Biochemist: The target is a Cro/CI family transcriptional regulator from Alphaproteobacteria.

Target sequence: MRRRNMDLRLVVGANIRALREARGVPQDELAHVAEIHPTYLSGIENGKRNISLRVLERLAAALVVSEAELVRRKNQ

Starting nanobody, numbered sequentially along the chain: ELQLVESGGGLVQAGGSLTVSCAASGRTSGIGLMGWSRQAPGKERELVAGITRRGYTLYADSVKGRFTISRDNAKNTLYLQMNSLKPEDTAMYYCAAVSLERTPGGRLEFKLYWGQGTQVTVSG

In silico complex, binder last:
């Protein structure tokens, strides 16, 4: 009953990866559109980076979704 | 500022074809991604198709094989050719552009721009 929510970095990373994969976009193409290094995007998708709000905005724009969608916790 | 104006919407019978276009004007130099989204009554806006500056295309599963996105960079115009139209394709179609703009301070800012939309109606 008292379980903590999943780390938000993991939530955001999973949402980015899921959206990118659903659209069939290669990771390096998303990185290019968002103007971030592909290795950095890989770390983001794996929940290893504490990204800035500005990076979040770039990724939301590049995926054509709201920032709210990227931070939304999914039901399991 | 960047402005997007859609055109080419209309009424078409199921199985028919239609091309919508989007003319970009104003500050067009920073456009990296353009795309089409659609919104049917009572539904959320959904991404239909996109094209990157490098020419990589992407499509929603519901339109793959039927819709083709293309971009004329010289004219700053985006096109969506829609074939084999179905009643469920009925929606307001919005052009979108992602512009990466450098501020005077050197900071990069992403801006997402939308057009006013063009109505596509597919009758059975």
């Amino acid at each position: 009953m008292r379980r903590r929510n999943m780390d938000l970095r993991l939530v955001v990373g999973a949402n980015i990866r899921a959206l990118r994969e659903a659209r069939g976009v290669p990771q390096d193409e998303l990185a290019h559109v968002a103007e971030i290094h592909p290795t950095y995007l890989s770390g983001i998708e794996n929940g290893k980076r504490n990204i800035s709000l500005r990076v979040l905005e770039r990724l939301a724009a590049a995926l054509v979704v709201s920032e709210a969608e990227l931070v939304r916790r999914k039901n399991q | 500022e960047l402005q997007l104006v859609e055109s080419g919407g209309g009424l078409v019978q199921a199985g028919g074809s239609l091309t919508v276009s989007c003319a970009a004007s104003g500050r067009t130099s920073g456009i990296g991604l353009m795309g089409w989204s659609r919104q049917a009554p009572g539904k959320e806006r959904e991404l239909v198709a996109g094209i990157t500056r490098r020419g990589y295309t992407l499509y929603a599963d519901s339109v793959k094989g039927r819709f083709t996105i293309s971009r004329d960079n010289a004219k700053n115009t985006l096109y969506l050719q829609m074939n084999s139209l179905k009643p469920e394709d009925t929606a307001m179609y919005y052009c979108a552009a992602v512009s990466l703009e450098r501020t005077p301070g050197g900071r990069l800012e992403f801006k997402l721009y939308w057009g006013q939309g063009t109505q596509v109606t597919v009758s059975g």

All structures and changes in binding here are computed, not measured.

What's your best estimate of whether asparagine in place of the binder's Tyr59 strengthens, weakens or preserves binding?

Structural biologist: Weakens, by this estimate. This CDR2 tyrosine only grazes target Arg23, yet the variant has no reliable placement on the target. So faint a contact doesn't explain the loss.

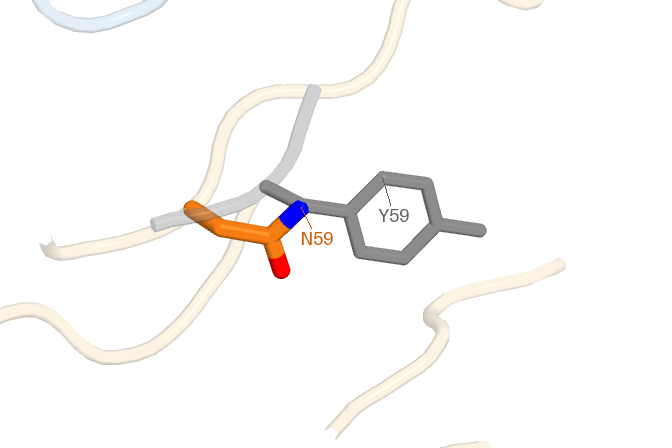
Asparagine in place of Tyr59, with the old side chain gray and the new orange; target residues, blue in close-ups, are too distant to appear here. Only one of the repeated predictions is pictured each time, with dashes for its possible hydrogen bonds; the description keeps to bonds found in a majority of the models.

Biochemist: Is glutamate in place of Arg107 harmful or helpful?

Structural biologist: Neither, the prediction suggests. In CDR3, Arg107 lies against the like-charged target Arg54, and glutamate makes that a salt bridge. Meanwhile binder Tyr56 loses contact with target Val25, which may offset any gain. The parent sequence stays.

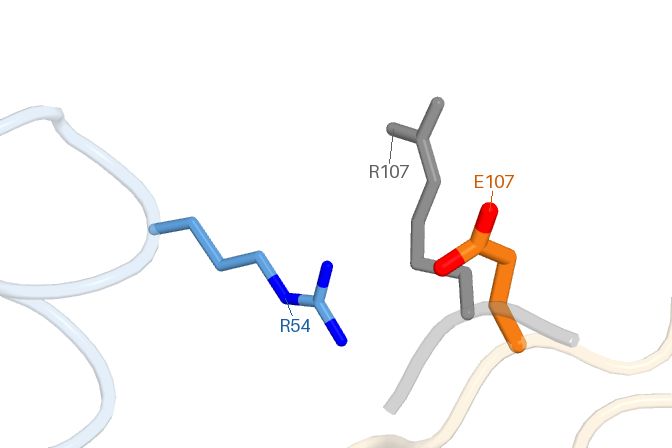
Glutamate in place of Arg107, beside target Arg54.

Biochemist: Tell me what aspartate in place of the binder's own Arg54 does to affinity.

Structural biologist: Lowers it, as modelled. This CDR2 arginine forms a salt bridge with target Glu29 and rests against His32. Aspartate probably repels that glutamate, and no dependable bound arrangement emerges.

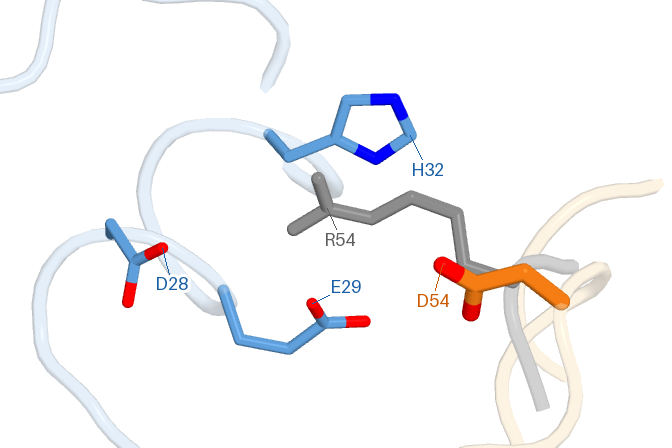
Aspartate in place of Arg54, overlaid on the parent's pose, with target Asp28, Glu29 and His32.

Biochemist: Is aspartate in place of Tyr59 worth pursuing?

Structural biologist: No, it's predicted to bind worse. As with asparagine, the docking becomes uncertain, although tyrosine hardly reaches target Arg23.

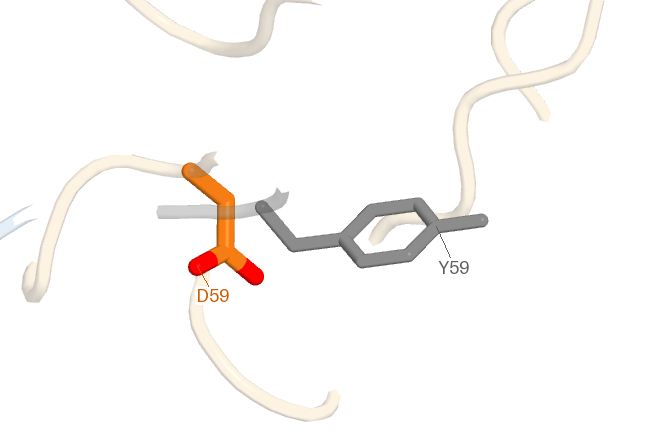
Aspartate in place of Tyr59, with no target residue close enough to draw.

Biochemist: What's the verdict on glutamate in place of Tyr59?

Structural biologist: Unfavourable, with weaker predicted binding and again no settled placement. All three polar replacements fare worse, so the ring may support the nanobody's own structure, whatever its brush with target Arg23 adds.

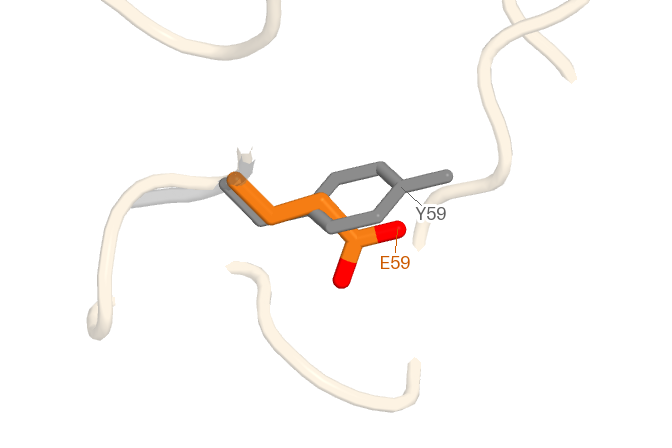
Glutamate in place of Tyr59, overlaid on the parent's pose, with no target residue nearby.

Biochemist: Would you expect isoleucine in place of Leu33 to strengthen, weaken or preserve binding?

Structural biologist: Weaken it, by this estimate. Leu33 in CDR1 sits against target Val33 and Ala62, while the variant can't be placed with confidence. Isoleucine is similarly hydrophobic but branches closer to the backbone, which may fit poorly. The starting nanobody remains the parent sequence.

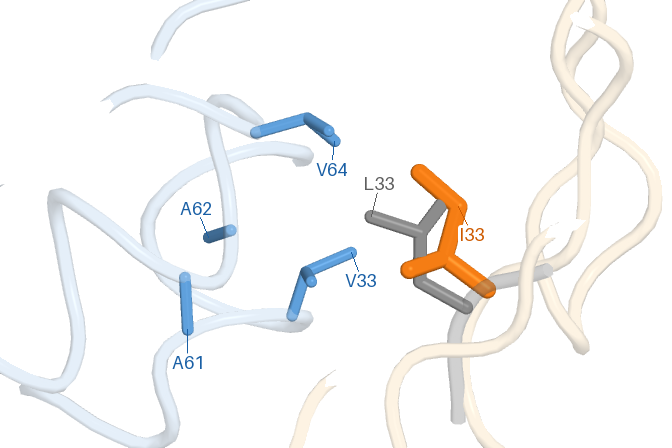
Isoleucine in place of Leu33, with target Val33, Ala61, Ala62 and Val64.

Biochemist: Is phenylalanine in place of Leu58 harmful or helpful?

Structural biologist: Helpful, according to the prediction. This CDR2 leucine contacts target Val25; phenylalanine reaches Arg23 as well, while binder Leu47 loses its contact with that arginine. The broad ring plausibly covers the valine and the arginine's hydrocarbon stem better. Phe58 joins the parent sequence.

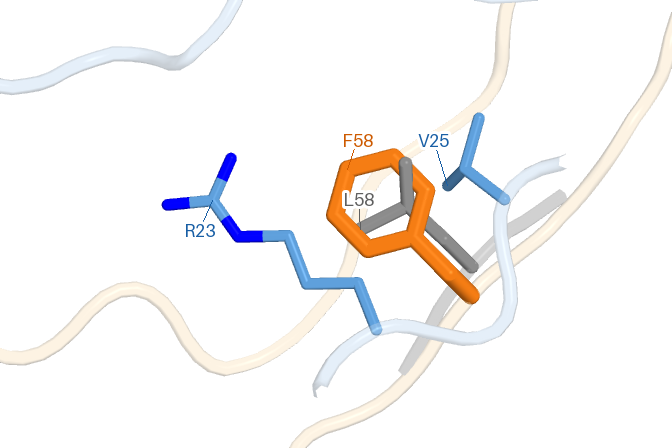
Phenylalanine in place of Leu58, with target Arg23 and Val25.

Biochemist: Tell me what threonine in place of Tyr56 does to affinity.

Structural biologist: Lowers the computed affinity. Tyr56 in CDR2 lies across target Gly24, Val25, Pro26 and Glu29, and hydrogen-bonds to the Gly24 backbone. Threonine keeps only the Glu29 contact, and seems too small to cover the target's loop.

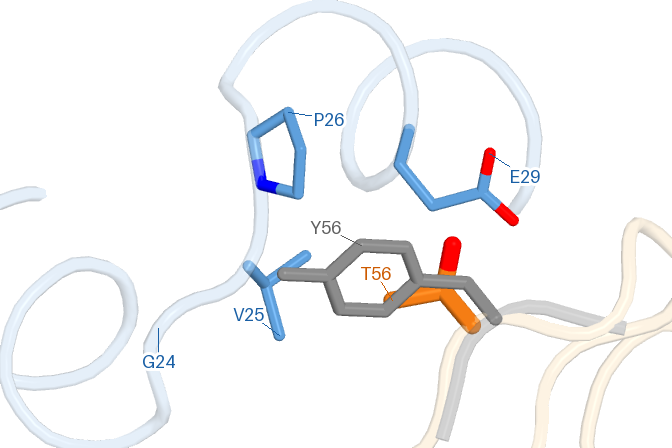
Threonine in place of Tyr56, with target Gly24, Val25, Pro26 and Glu29.

Biochemist: Is phenylalanine in place of Tyr56 worth pursuing?

Structural biologist: Yes, it's predicted to bind far better. The hydrogen bond to target Gly24 disappears, but the ring still covers Gly24, Val25, Pro26 and Glu29. Taken with threonine, that suggests the ring is what matters, and that the hydroxyl costs more to strip of water than its bond repays. Phe56 is carried forward.

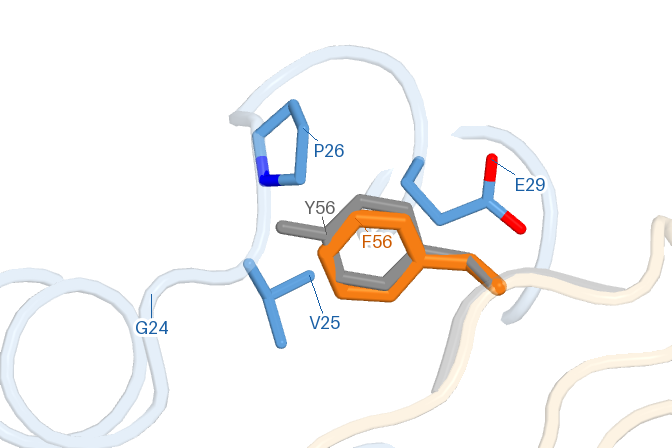
Phenylalanine in place of Tyr56, with target Gly24, Val25, Pro26 and Glu29.

Biochemist: What's the verdict on leucine in place of Phe110?

Structural biologist: Favourable: modelled binding improves. Phe110 in CDR3 touches target Val33, Ala34, Glu35 and Arg58. Leucine keeps Ala34 and Arg58 and trades the others for Ala62. Binder Arg107 also settles against target Arg54, and the backbone of binder Leu108 gains a hydrogen bond to target Arg58. The smaller side chain may let the loop seat better. Leu110 enters the parent sequence.

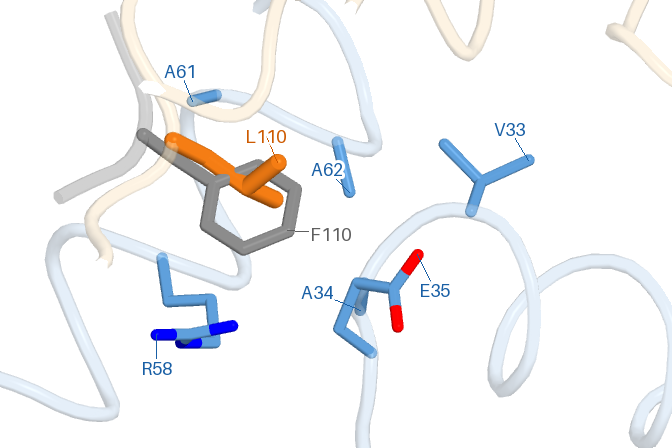
Leucine in place of Phe110, with target Val33, Ala34, Glu35, Arg58, Ala61 and Ala62.

Biochemist: By your best estimate, does alanine in place of Glu109 strengthen, weaken or preserve binding?

Structural biologist: Preserves it, by this estimate. This CDR3 glutamate only skims target Arg54 and Arg58, and alanine still skims Arg58. The charge seems to contribute little, and the swap isn't kept.

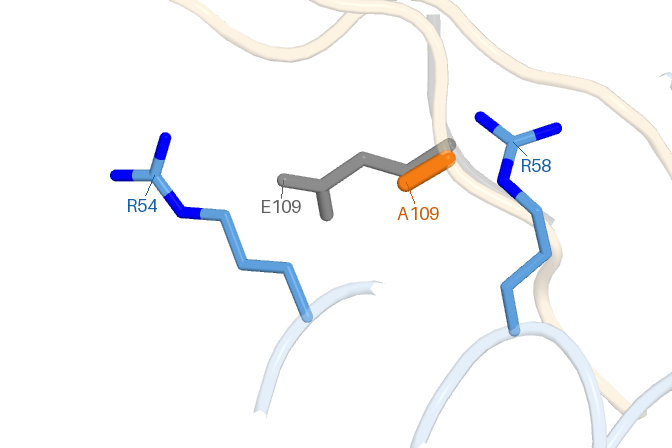
Alanine in place of Glu109, with target Arg54 and Arg58.

Biochemist: Is arginine in place of Leu108 harmful or helpful?

Structural biologist: Neither, as predicted here. Both residues hydrogen-bond to target Arg58 through the CDR3 backbone, which probably makes the side chain unimportant. Leu108 stays.

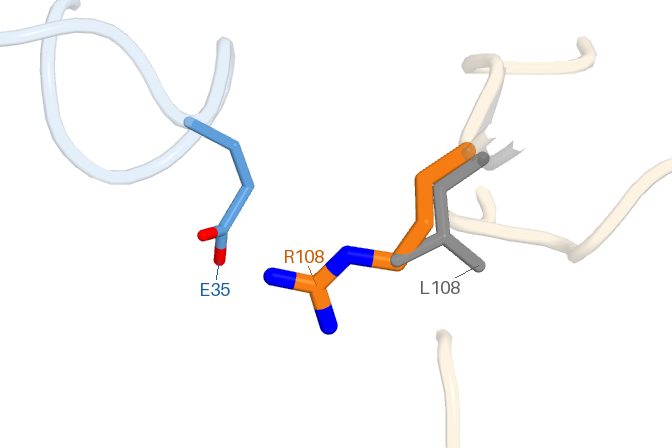
Arginine in place of Leu108, with target Glu35.

Biochemist: Tell me what glycine in place of Thr103 does to affinity.

Structural biologist: Leaves it about unchanged, as computed. Neither residue at this CDR3 position makes lasting contact with the target, and the step leaves the parent sequence alone.

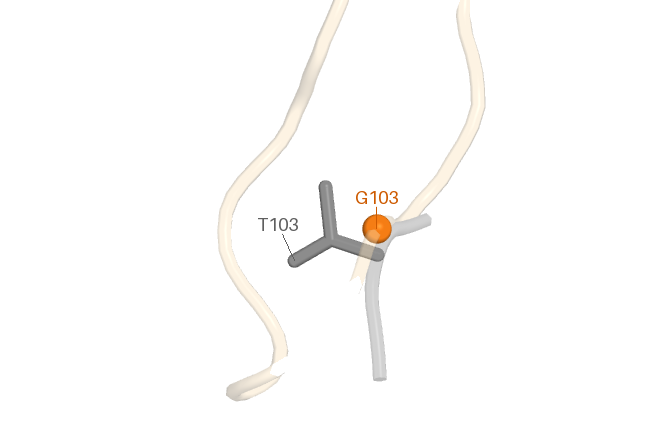
Glycine in place of Thr103, with no target residue close enough to draw.

Biochemist: Is leucine in place of Phe58 worth pursuing in the current parent sequence?

Structural biologist: No, the reversal is expected to bind worse. Leucine now touches target Arg23 and Val25 just as phenylalanine does, and binder Leu47 regains Arg23. Contact partners alone therefore don't explain the difference; the ring may simply fill the space better. Phe58 stays.

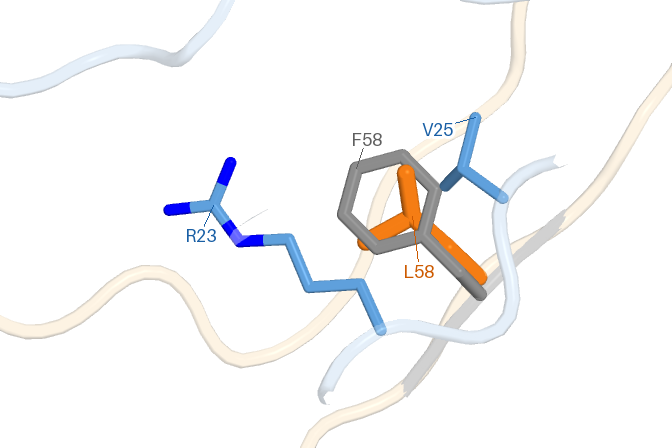
Leucine in place of Phe58, with target Arg23 and Val25.

Biochemist: What's the verdict on arginine in place of Leu100?

Structural biologist: Neutral. Predicted binding is about the same. This CDR3 leucine leans on target Glu35, and arginine keeps that contact while adding a salt bridge. Competition from water may leave the pair worth little. The swap isn't adopted.

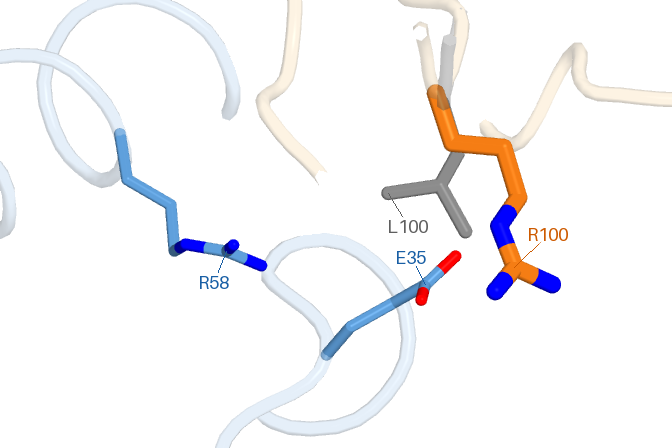
Arginine in place of Leu100, with target Glu35 and Arg58.

Biochemist: Could you estimate whether isoleucine in place of binder Arg54 strengthens, weakens or preserves binding?

Structural biologist: Weakens it greatly, by this estimate. In the current parent sequence, the arginine forms salt bridges with target Asp28 and Glu29, hydrogen-bonds to the Asp28 backbone, and lies against Glu29 and His32. Isoleucine can't supply those polar interactions, and the variant finds no convincing placement. Together with aspartate, this suggests the acidic patch needs a long, positive partner.

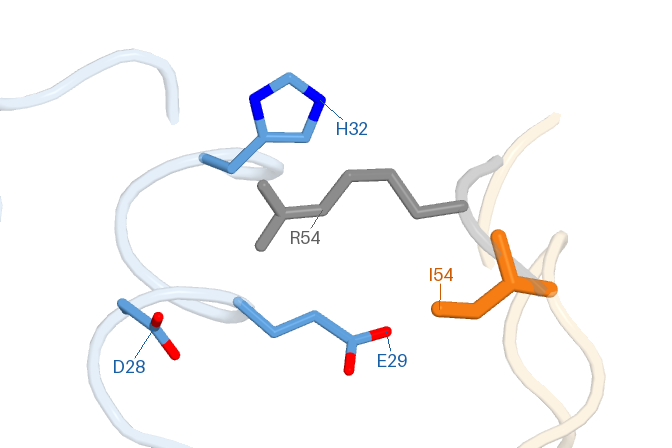
Isoleucine in place of Arg54, with target Asp28, Glu29 and His32.

Biochemist: Is alanine in place of Arg107 harmful or helpful?

Structural biologist: Apparently neither, going by the prediction. Alanine has no persistent target contact, so both the packing against target Arg54 and the like-charge pairing go, perhaps cancelling out. Arg107 stays.

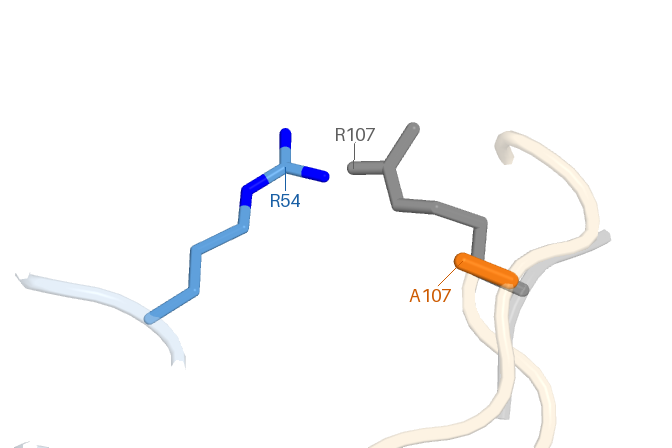
Alanine in place of Arg107, with target Arg54.

Biochemist: Tell me what isoleucine in place of Ala96 does to affinity.

Structural biologist: Leaves modelled affinity about where it is. At the base of CDR3, alanine scarcely reaches target Val64. Isoleucine makes proper contact, but the binder's framework Trp114 loses its own with that valine, so it looks like an even exchange. Ala96 stays.

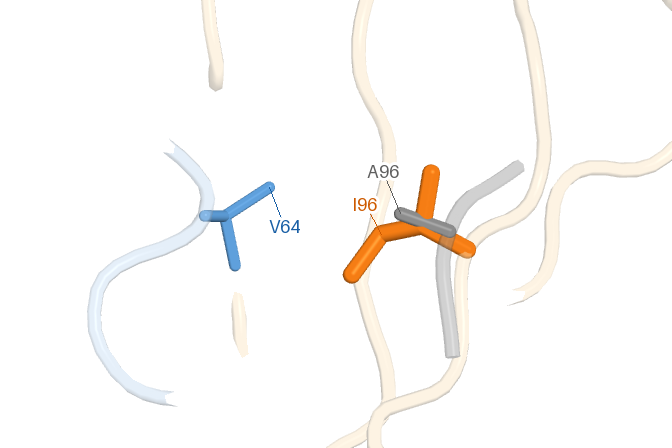
Isoleucine in place of Ala96, with target Val64.

Biochemist: Is valine in place of Leu33 worth pursuing?

Structural biologist: No, it's predicted to bind far worse. Leucine now only brushes target Val33, Ala62 and Val64, whereas valine rests against target Val33, so the contacts don't account for the drop. Like isoleucine, valine branches next to the backbone, which might distort CDR1.

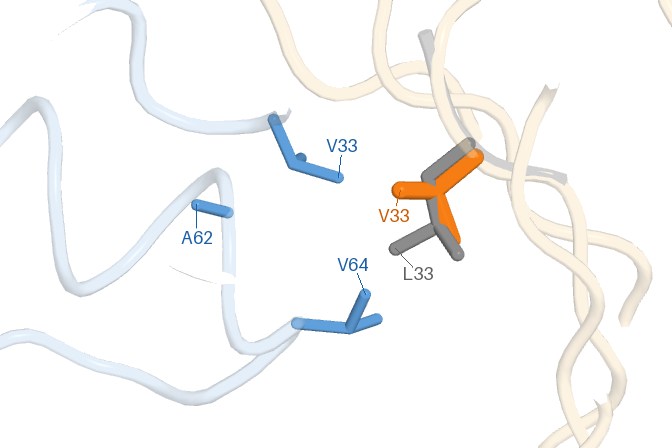
Valine in place of Leu33, with target Val33, Ala62 and Val64.

Biochemist: Which design comes out best overall?

Structural biologist: The one with phenylalanine in place of both Tyr56 and Leu58, and leucine in place of Phe110. It's predicted to bind far better than the start, with a confidently modelled interface.

Its sequence: ELQLVESGGGLVQAGGSLTVSCAASGRTSGIGLMGWSRQAPGKERELVAGITRRGFTFYADSVKGRFTISRDNAKNTLYLQMNSLKPEDTAMYYCAAVSLERTPGGRLELKLYWGQGTQVTVSG

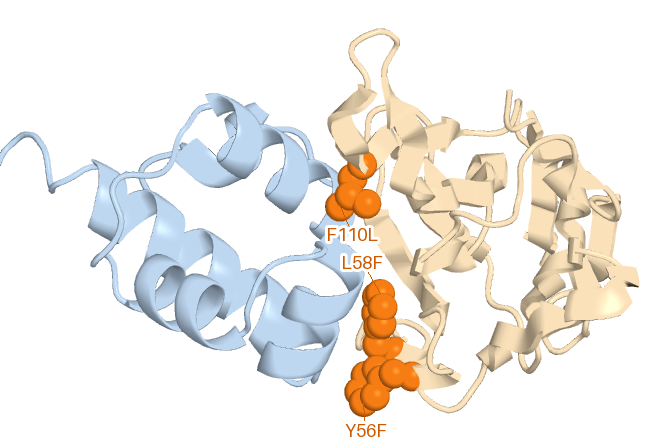
The whole final complex, target pale blue and binder pale orange, with binder Phe56, Phe58 and Leu110 as orange spheres.

Biochemist: So what does this target want from a binder?

Structural biologist: The predictions favour an interface led by CDR2. Binder Arg54 supplies a positive charge for target Asp28 and Glu29, while Phe56 and Phe58 lay nonpolar rings over the target's stretch from Arg23 to Pro26. In CDR3, they favour leucine over phenylalanine at 110, against target Ala34, Arg58 and Ala62.

Around these, binder Thr52 hydrogen-bonds to target Glu29, binder Val98 meets target Ala61, and binder Leu47, Leu112 and Trp114 gather at target Val64, though no swap tests those positions.

The predictions also favour keeping binder Leu33 and Tyr59, despite their light contacts. They argue against isoleucine or valine at binder position 33, aspartate or isoleucine at 54, a small side chain like threonine at 56, and asparagine or an acid at 59. Extra salt bridges from binder positions 100 or 107 bring no predicted gain.